# Swapping antibody side chains against a minor tail protein

Our target is a minor tail protein: MAVGRRFHSVTQRLTGAPVATGDTVVWRAPWPCRVTHIRAYRTGGAANAVNAKINSTNVLSANLTAGSSAFASGATDQTDDAGVGSGKMAAGDVLAFTVVSGDGTLLVLQADIEIDKDVTEL

Our starting antibody Fv, with its heavy (H:) and light (L:) chains each numbered sequentially, is: VH: QVQLKESGPGLVAPSQSLSITCTVSGFSLTHFQVSWIRQPPGKGLEWLGVIQGDGSAHYNSAFLSRLSISKDNSKSQVFLKMNSLQTDDTAIYYCVRETNNGLDVWGAGTTVTVSS VL: DVLMTQTPLSLPVSLGDQASISCRSSQSLVGGGGYSLLEWYLQKPGQSPQLLIYKASDRFSGVPDRFSGSGSGTDFTLKINRVEAEDLGLYYCFQDAYLPWTFGGGTKLEIK

Backbone model:
Amino acid sequence: MAVGRRFHSVTQRLTGAPVATGDTVVWRAPWPCRVTHIRAYRTGGAANAVNAKINSTNVLSANLTAGSSAFASGATDQTDDAGVGSGKMAAGDVLAFTVVSGDGTLLVLQADIEIDKDVTEL
Amino acid sequence: QVQLKESGPGLVAPSQSLSITCTVSGFSLTHFQVSWIRQPPGKGLEWLGVIQGDGSAHYNSAFLSRLSISKDNSKSQVFLKMNSLQTDDTAIYYCVRETNNGLDVWGAGTTVTVSS
Amino acid sequence: DVLMTQTPLSLPVSLGDQASISCRSSQSLVGGGGYSLLEWYLQKPGQSPQLLIYKASDRFSGVPDRFSGSGSGTDFTLKINRVEAEDLGLYYCFQDAYLPWTFGGGTKLEIK
């Protein structure tokens, strides 16, 4: 029997007049995993720039401008095990969404997470 | 080494279209954003637009009706197209890598002259 | 659009002088983490612009410590402690808080 890949999705809906800038902690990883994408959708205003952090390190190497007619997406460098842009999480690492800038009144933020195939031994 | 290099037509007649290719190396277009910026002779810098990792683009509203930015990730190329050129579109055109900490690597620029 | 106003337009100096360039935005540039989304660029003669300062006050890698940025919100200053010949050129402030992203009009730092 093949062990299938496991996926998790973390979402956050933020509202405001406009949505406040800053970090919102959304998840603590219970097992090793990787954030593969950050996705962002906005209504109201002209734009928002967003990112995410694993502990204190940015998930994306360049901030993502949220989409207004569809989600915009930023991909991590899934071949890089180092720092900024990798998306790698150890068990116990904390994920936060970052609203960097902008004037949107609704943001929908999503992190796509892929779990290591060997997590069954945790 | 991160590098960007613009390649454009040099001289373009009024009312024609401009096409510029930015060839990048040392970084992935799926993980970084590329902005286009121009500088008319003896004038300041003007931001034109940006293309993101997923291929979505955002434009300066002053150019929205005639500007298109696209890319080919497999060729490491970003494309600028601008329609309906006039003489005041004469400028140096730059492609620039954008990161969380600003516009950190600039191409050398390509000069486009709009003249009959 | 966010208007970025730089003063002075031209700043003649002698080598070794302190130089100070002002940038004012038409609205607050404060973003996430309380930082202002304001950058400074230098364009040396015949060259592409290069990043000096981001987040109003953080020096980019390799930028000498004689360059310092200050200010928050709408009022920003770039200081050069002891001007060297390599510092001459055009200085631009830039905001990336609100689309469209906009540059200041530029300040030419030149020899008296």

Every structure and outcome you will meet here is computed, not measured.

## 1. L:G32A

We begin with L:Gly32, which makes a backbone-to-backbone hydrogen bond with the target's Val100. Introduce L:G32A and what you get is an improvement in predicted binding. Alanine keeps the bond and also rests against Val100, so the extra nonpolar contact probably explains the gain. This mutant becomes our working design.

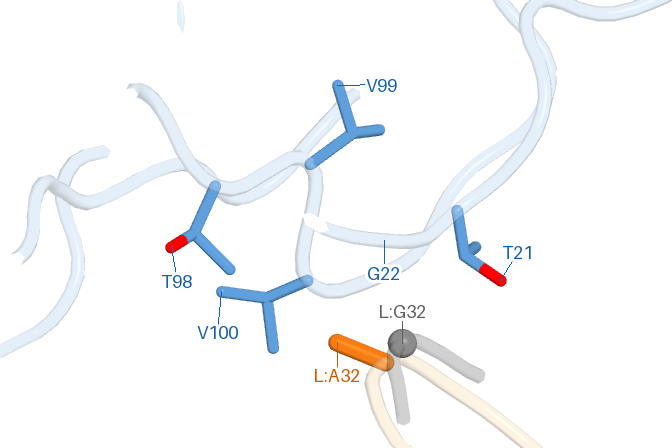
L:G32A near target Val99 and Val100, with the old residue gray, the new one orange and the target blue. These views use one predicted model apiece and draw its polar contacts as dashes; the text counts only contacts that most of the models share.

## 2. L:A97Q

Next, L:Ala97 hydrogen-bonds through its backbone to target Ser101. L:A97Q versus the working design, on predicted binding: a large advantage to the working design. Yet glutamine keeps the bond and adds packing against Ser101, so the contacts don't explain the loss.

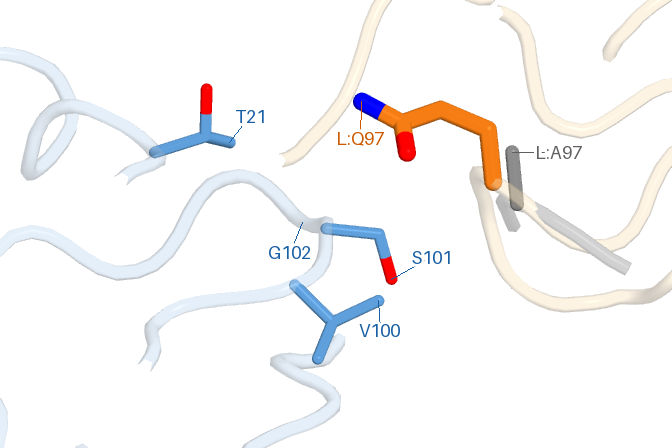
L:A97Q near target Val100, Ser101 and Gly102.

## 3. H:H31F/H:N100D/L:Y98R

H:His31 lies along target Ala75 to Asp77, H:Asn100 hydrogen-bonds to the backbone from Leu60 to Asn63, and L:Tyr98 touches Gly102. Swapping all three seems to diminish predicted affinity sharply. No reliable complex emerges. I suspect the aspartate, which lacks asparagine's side-chain hydrogen-bond donor, but we can't separate the swaps.

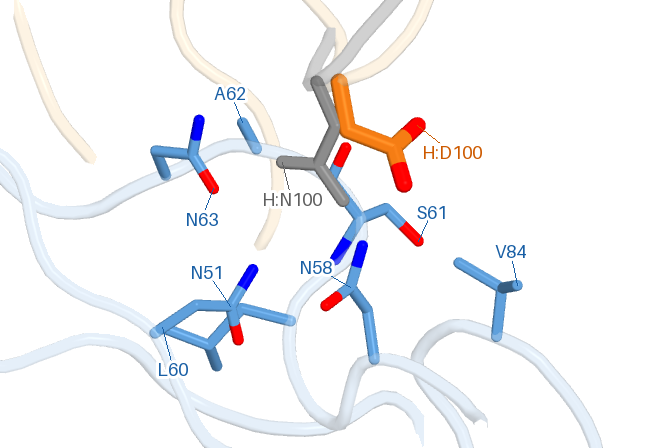
H:N100D, laid onto the working design's pose, near target Leu60 to Asn63.

## 4. H:E98Y/H:T99F/L:D96A

These residues only graze the target: H:Glu98 at Ala62, H:Thr99 at Ser61 and Ala62, and L:Asp96 at Ser101. Introduce the swaps and you get a steep decline in predicted binding. The antibody's placement becomes uncertain. Perhaps adding two rings and removing two charges disturbs the loops.

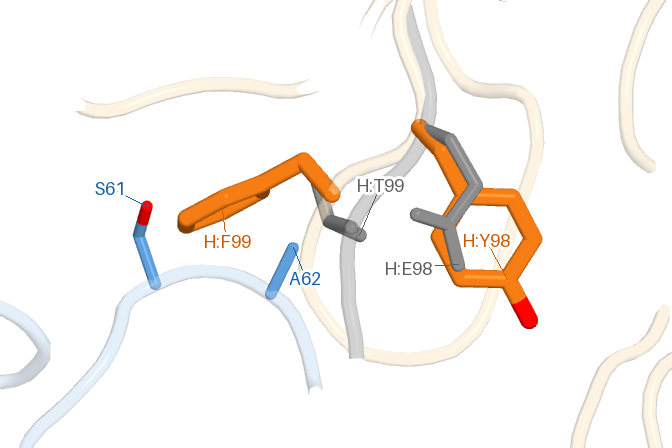
H:E98Y/H:T99F near target Ser61 and Ala62.

## 5. H:D54S

H:Asp54 sits against target Ser73 and hydrogen-bonds to its backbone. Set H:D54S against the working design, and predicted binding strongly favors the working design. The mutant has no dependable docking position. Serine is shorter and uncharged, so it plausibly can't replace the carboxylate's bond.

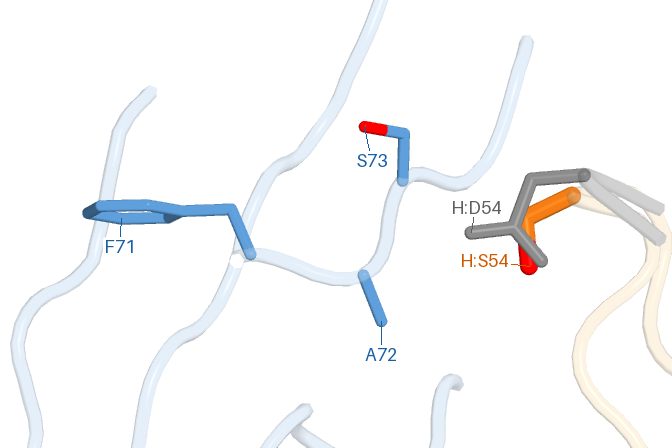
H:D54S, laid onto the working design's pose, near target Phe71, Ala72 and Ser73.

## 6. H:T30K/H:Q33P/L:A97I

H:Thr30 brushes target Ala75, H:Gln33 touches Ala62 and bonds to Asn63's backbone, and L:Ala97 bonds to Ser101. These swaps seem to leave predicted affinity roughly intact. Both hydrogen bonds go, but proline still meets Ala62, isoleucine leans on Ser101, and lysine stays peripheral. New packing may offset the lost bonds. We keep the working design.

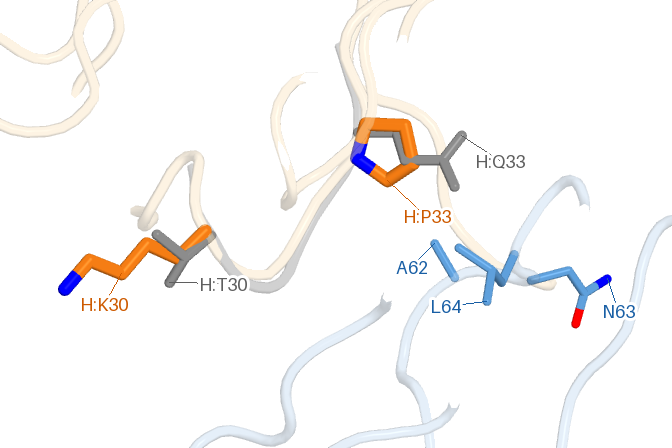
H:T30K/H:Q33P with target Ala62, Asn63 and Leu64.

## 7. H:D54Y/H:H58Q/L:A32H

Here H:Asp54 holds target Ser73, H:His58 rests on Thr65, and L:Ala32 meets Val100. Introduce this trio and what you get is a large drop in predicted binding. We have no trustworthy contacts to inspect. Losing the aspartate could be enough, given mutant 5, so we learn little about the other swaps.

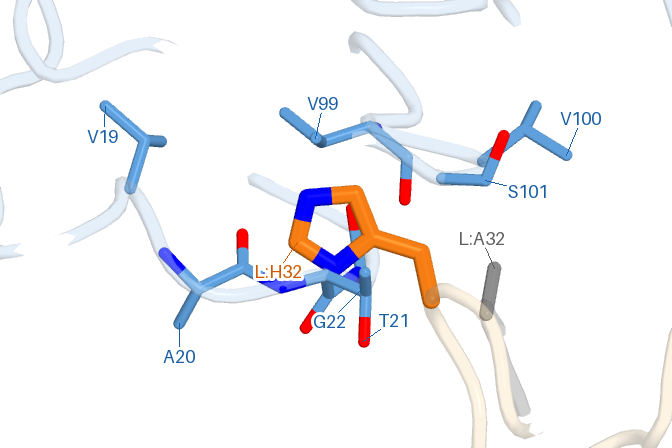
L:A32H, laid onto the working design's pose, near target Val19 to Gly22 and Val100.

## 8. H:Q52H/H:H58L/H:T99S

H:Gln52 and H:His58 both touch target Thr65, the glutamine also bonding to its backbone, while H:Thr99 skims Ser61 and Ala62. Mutant versus working design, on predicted binding: the working design, by a wide margin. The complex is poorly defined, possibly because both partners of Thr65 change at once.

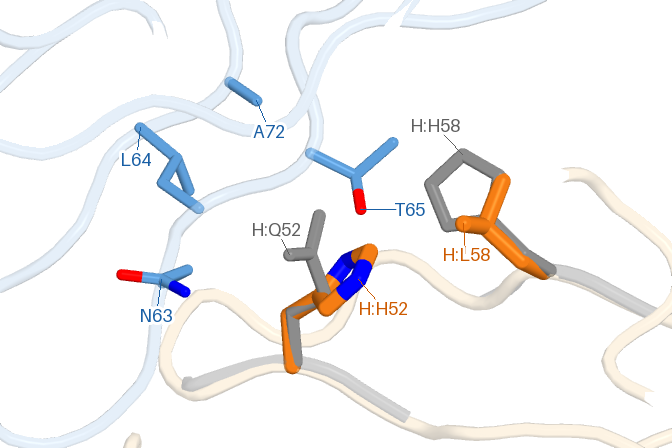
H:Q52H/H:H58L, laid onto the working design's pose, near target Asn63 to Thr65.

## 9. H:F32D/H:Q52Y/L:A32M

H:Phe32 covers target Ser61, H:Gln52 bonds to Thr65, and L:Ala32 contacts Val100. This combination seems to diminish modelled affinity greatly. No convincing arrangement appears. Trading a ring for a charge may cost packing, and tyrosine may not reproduce glutamine's bond, but neither is tested alone.

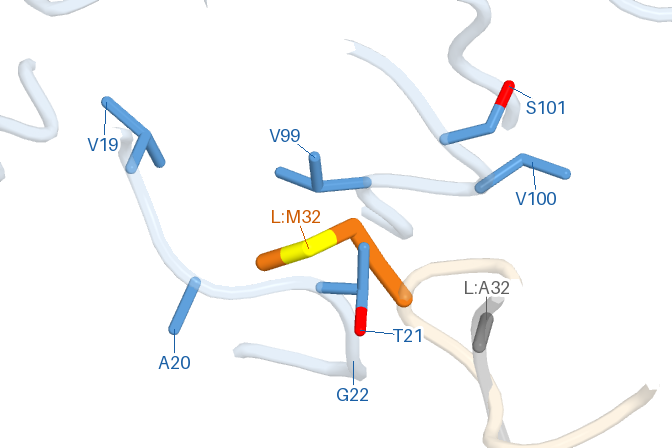
L:A32M, laid onto the working design's pose, near target Val99 to Ser101.

## 10. H:H31R/H:Q33N/L:A32Y

H:His31 touches target Ala75 to Asp77 and bonds to Thr76's backbone, H:Gln33 engages Ala62 and Asn63, and L:Ala32 sits on Val100. Introduce these swaps and you get better predicted binding, and a new working design.

H:Arg31 packs against Thr76 and Asp77, bonds to Ser61 and forms a salt bridge with Asp77. H:Asn33 keeps the Asn63 bond. L:Tyr32 retains the Val100 contacts, spreads over Gly22, Asp23, Lys53 and Thr98, and hydrogen-bonds to Asp23 and Lys53. Elsewhere, H:Asp54 picks up Ala72. Charge pairing and broader coverage may both contribute.

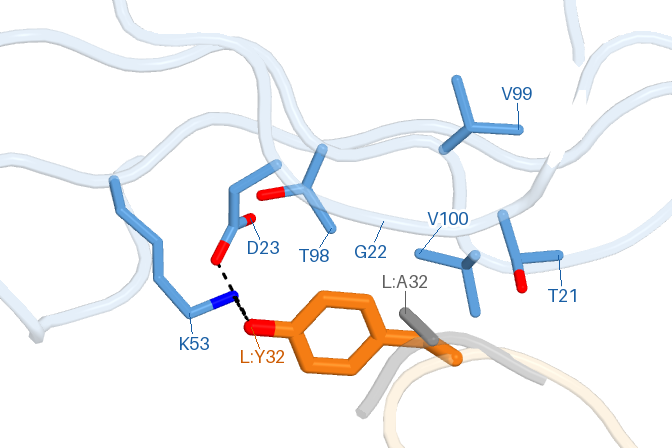
L:A32Y near target Gly22, Asp23, Lys53 and Val100.

## 11. L:G31D/L:Y32G/L:Y98G

L:Gly31 hardly reaches target Thr21 and Val100, L:Tyr32 covers the patch we just saw, and L:Tyr98 lies on Gly102. Against the working design, on predicted binding: a heavy defeat for the mutant. Its position on the target is unresolved. Removing two rings probably sacrifices packing, and the glycines may loosen the loops.

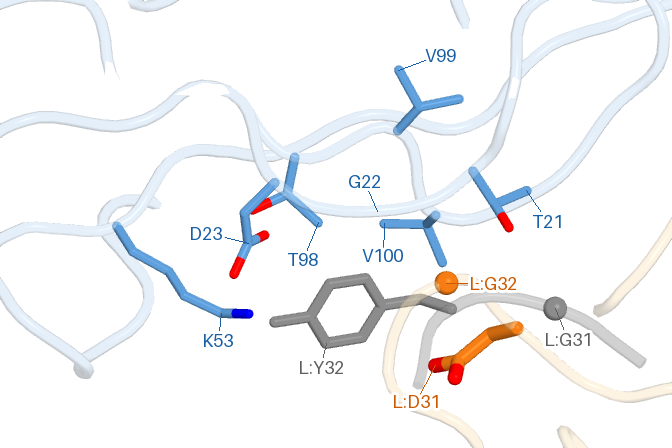
L:G31D/L:Y32G near target Thr21, Asp23 and Val100.

## 12. L:G31V/L:Y32V/L:L37Q

Again we take L:Gly31 and L:Tyr32 around target Val100, now with L:Leu37, which lightly touches Val100 and Ser101. The swaps seem to diminish expected affinity severely. Both valines contact Val100, L:Val32 keeps Gly22, Thr98 and the backbone bond, and L:Tyr98 gains Ser101. But the Asp23 and Lys53 contacts vanish, and L:Gln37 finds no consistent partner. Either loss could matter.

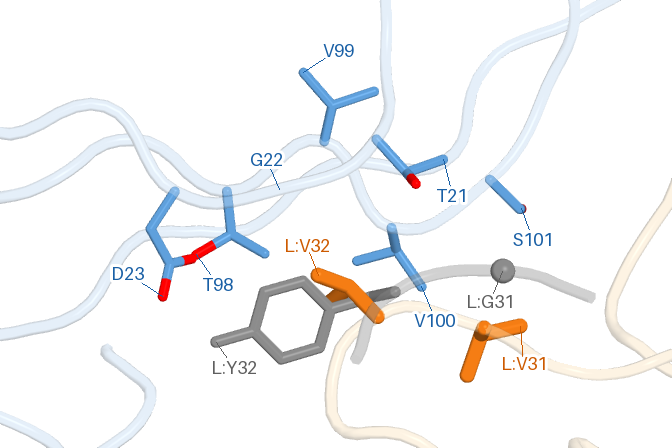
L:G31V/L:Y32V near target Gly22, Thr98 and Val100.

## 13. H:T99S/L:D96N/L:L99F

H:Thr99 grazes target Ser61 and Ala62, L:Asp96 grazes Ser101, and L:Leu99 rests on Ala47. Introduce these three and you get improved predicted binding, so we carry them all forward.

Serine and asparagine remain marginal contacts, while L:Phe99 spans Ala47 and Thr65. L:Tyr32 gains Ala20, Val99 and Ser101 but loses its Gly22 packing and Asp23 bond, and H:Asn100 loses a bond to Ala62. The phenylalanine's reach is an appealing explanation, though no mutant isolates it.

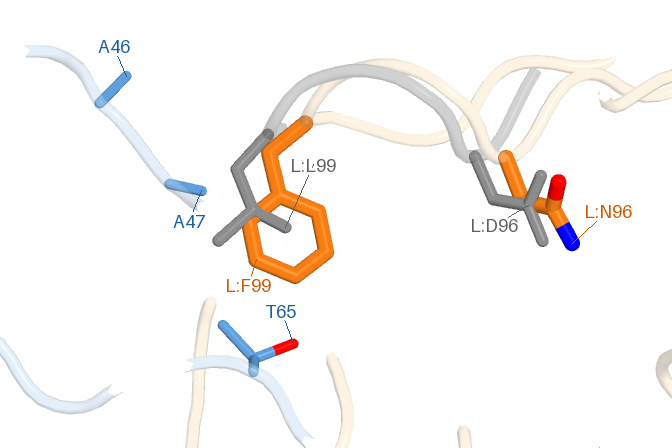
L:D96N/L:L99F with target Ala46, Ala47 and Thr65.

## 14. H:D54S

H:Asp54 now touches target Ala72 as well as bonding to Ser73. H:D54S versus this working design, on predicted binding: advantage to the working design. Serine only skims Leu64, Ala72 and Ser73. H:Gln52 gains a Thr65 bond and L:Tyr32 reaches Val19, but H:Asn100 loses packing with Ala62, and L:Phe99 with Thr65. The penalty is milder than before, and again suggests that the Ser73 bond matters.

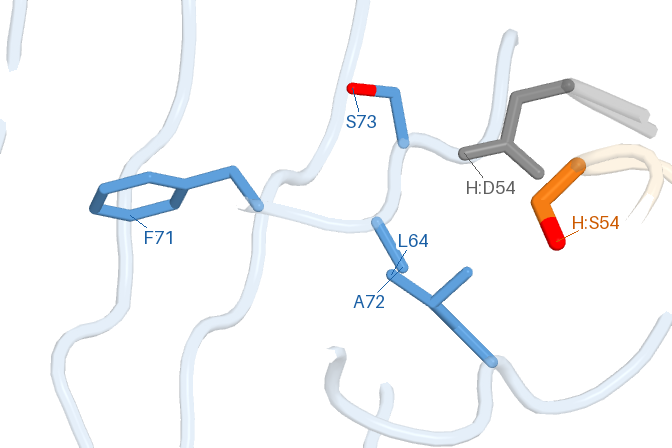
H:D54S near target Leu64, Ala72 and Ser73.

## 15. H:T30Y

H:Thr30 makes only glancing contact with target Ala75. H:T30Y seems to leave predicted affinity about where it is. Tyrosine engages Ala75 no more than threonine does, probably because this position lies at the rim. We keep threonine.

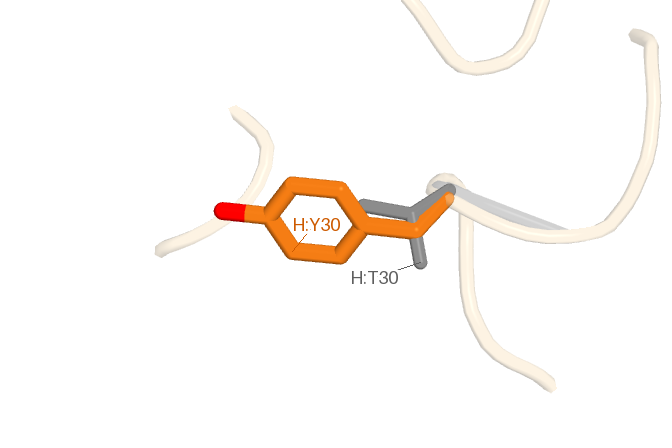
H:T30Y, with no target residue close enough to draw.

## What this target wants

The best design is mutant 13, with far better predicted binding than the start. It carries H:H31R/H:Q33N/H:T99S and L:G32Y/L:D96N/L:L99F.

Here is its sequence: VH: QVQLKESGPGLVAPSQSLSITCTVSGFSLTRFNVSWIRQPPGKGLEWLGVIQGDGSAHYNSAFLSRLSISKDNSKSQVFLKMNSLQTDDTAIYYCVRESNNGLDVWGAGTTVTVSS VL: DVLMTQTPLSLPVSLGDQASISCRSSQSLVGYGGYSLLEWYLQKPGQSPQLLIYKASDRFSGVPDRFSGSGSGTDFTLKINRVEAEDLGLYYCFQNAYFPWTFGGGTKLEIK

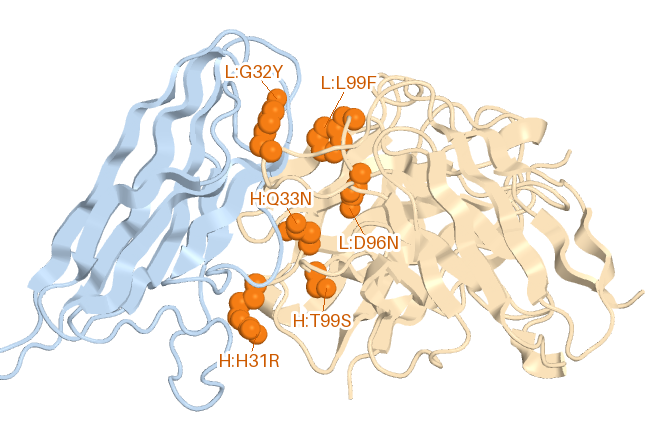
The final complex, with the target pale blue, the antibody pale orange and side chains that differ from the start as orange spheres.

So what do the predictions favor? On the heavy chain, they favor polar side chains that bond to exposed target backbone: H:Asn100 at Leu60, Ser61 and Asn63, H:Asn33 at Asn63, H:Gln52 at Thr65, and H:Asp54 at Ser73. Of these, only the aspartate is tested alone. Around them, the long H:Arg31 reaches Ser61, Thr76 and Asp77, while the rings of H:Phe32 and H:His58 cover Ser61 and Thr65.

On the light chain, they favor aromatic and nonpolar packing: L:Tyr32 over target Ala20 and Val99 to Gly102, keeping its backbone bond to Val100, with L:Leu37 on Val100 and L:Phe99 across Ala47 and Thr65.

They offer little reward for enlarging H:Thr30, and they argue against H:D54S and L:A97Q. Less certainly, because those swaps come in groups, they discourage stripping out the light-chain tyrosines, crowding the loop beside H:Asn100 with rings, or replacing the amides of H:Gln52 and H:Asn100.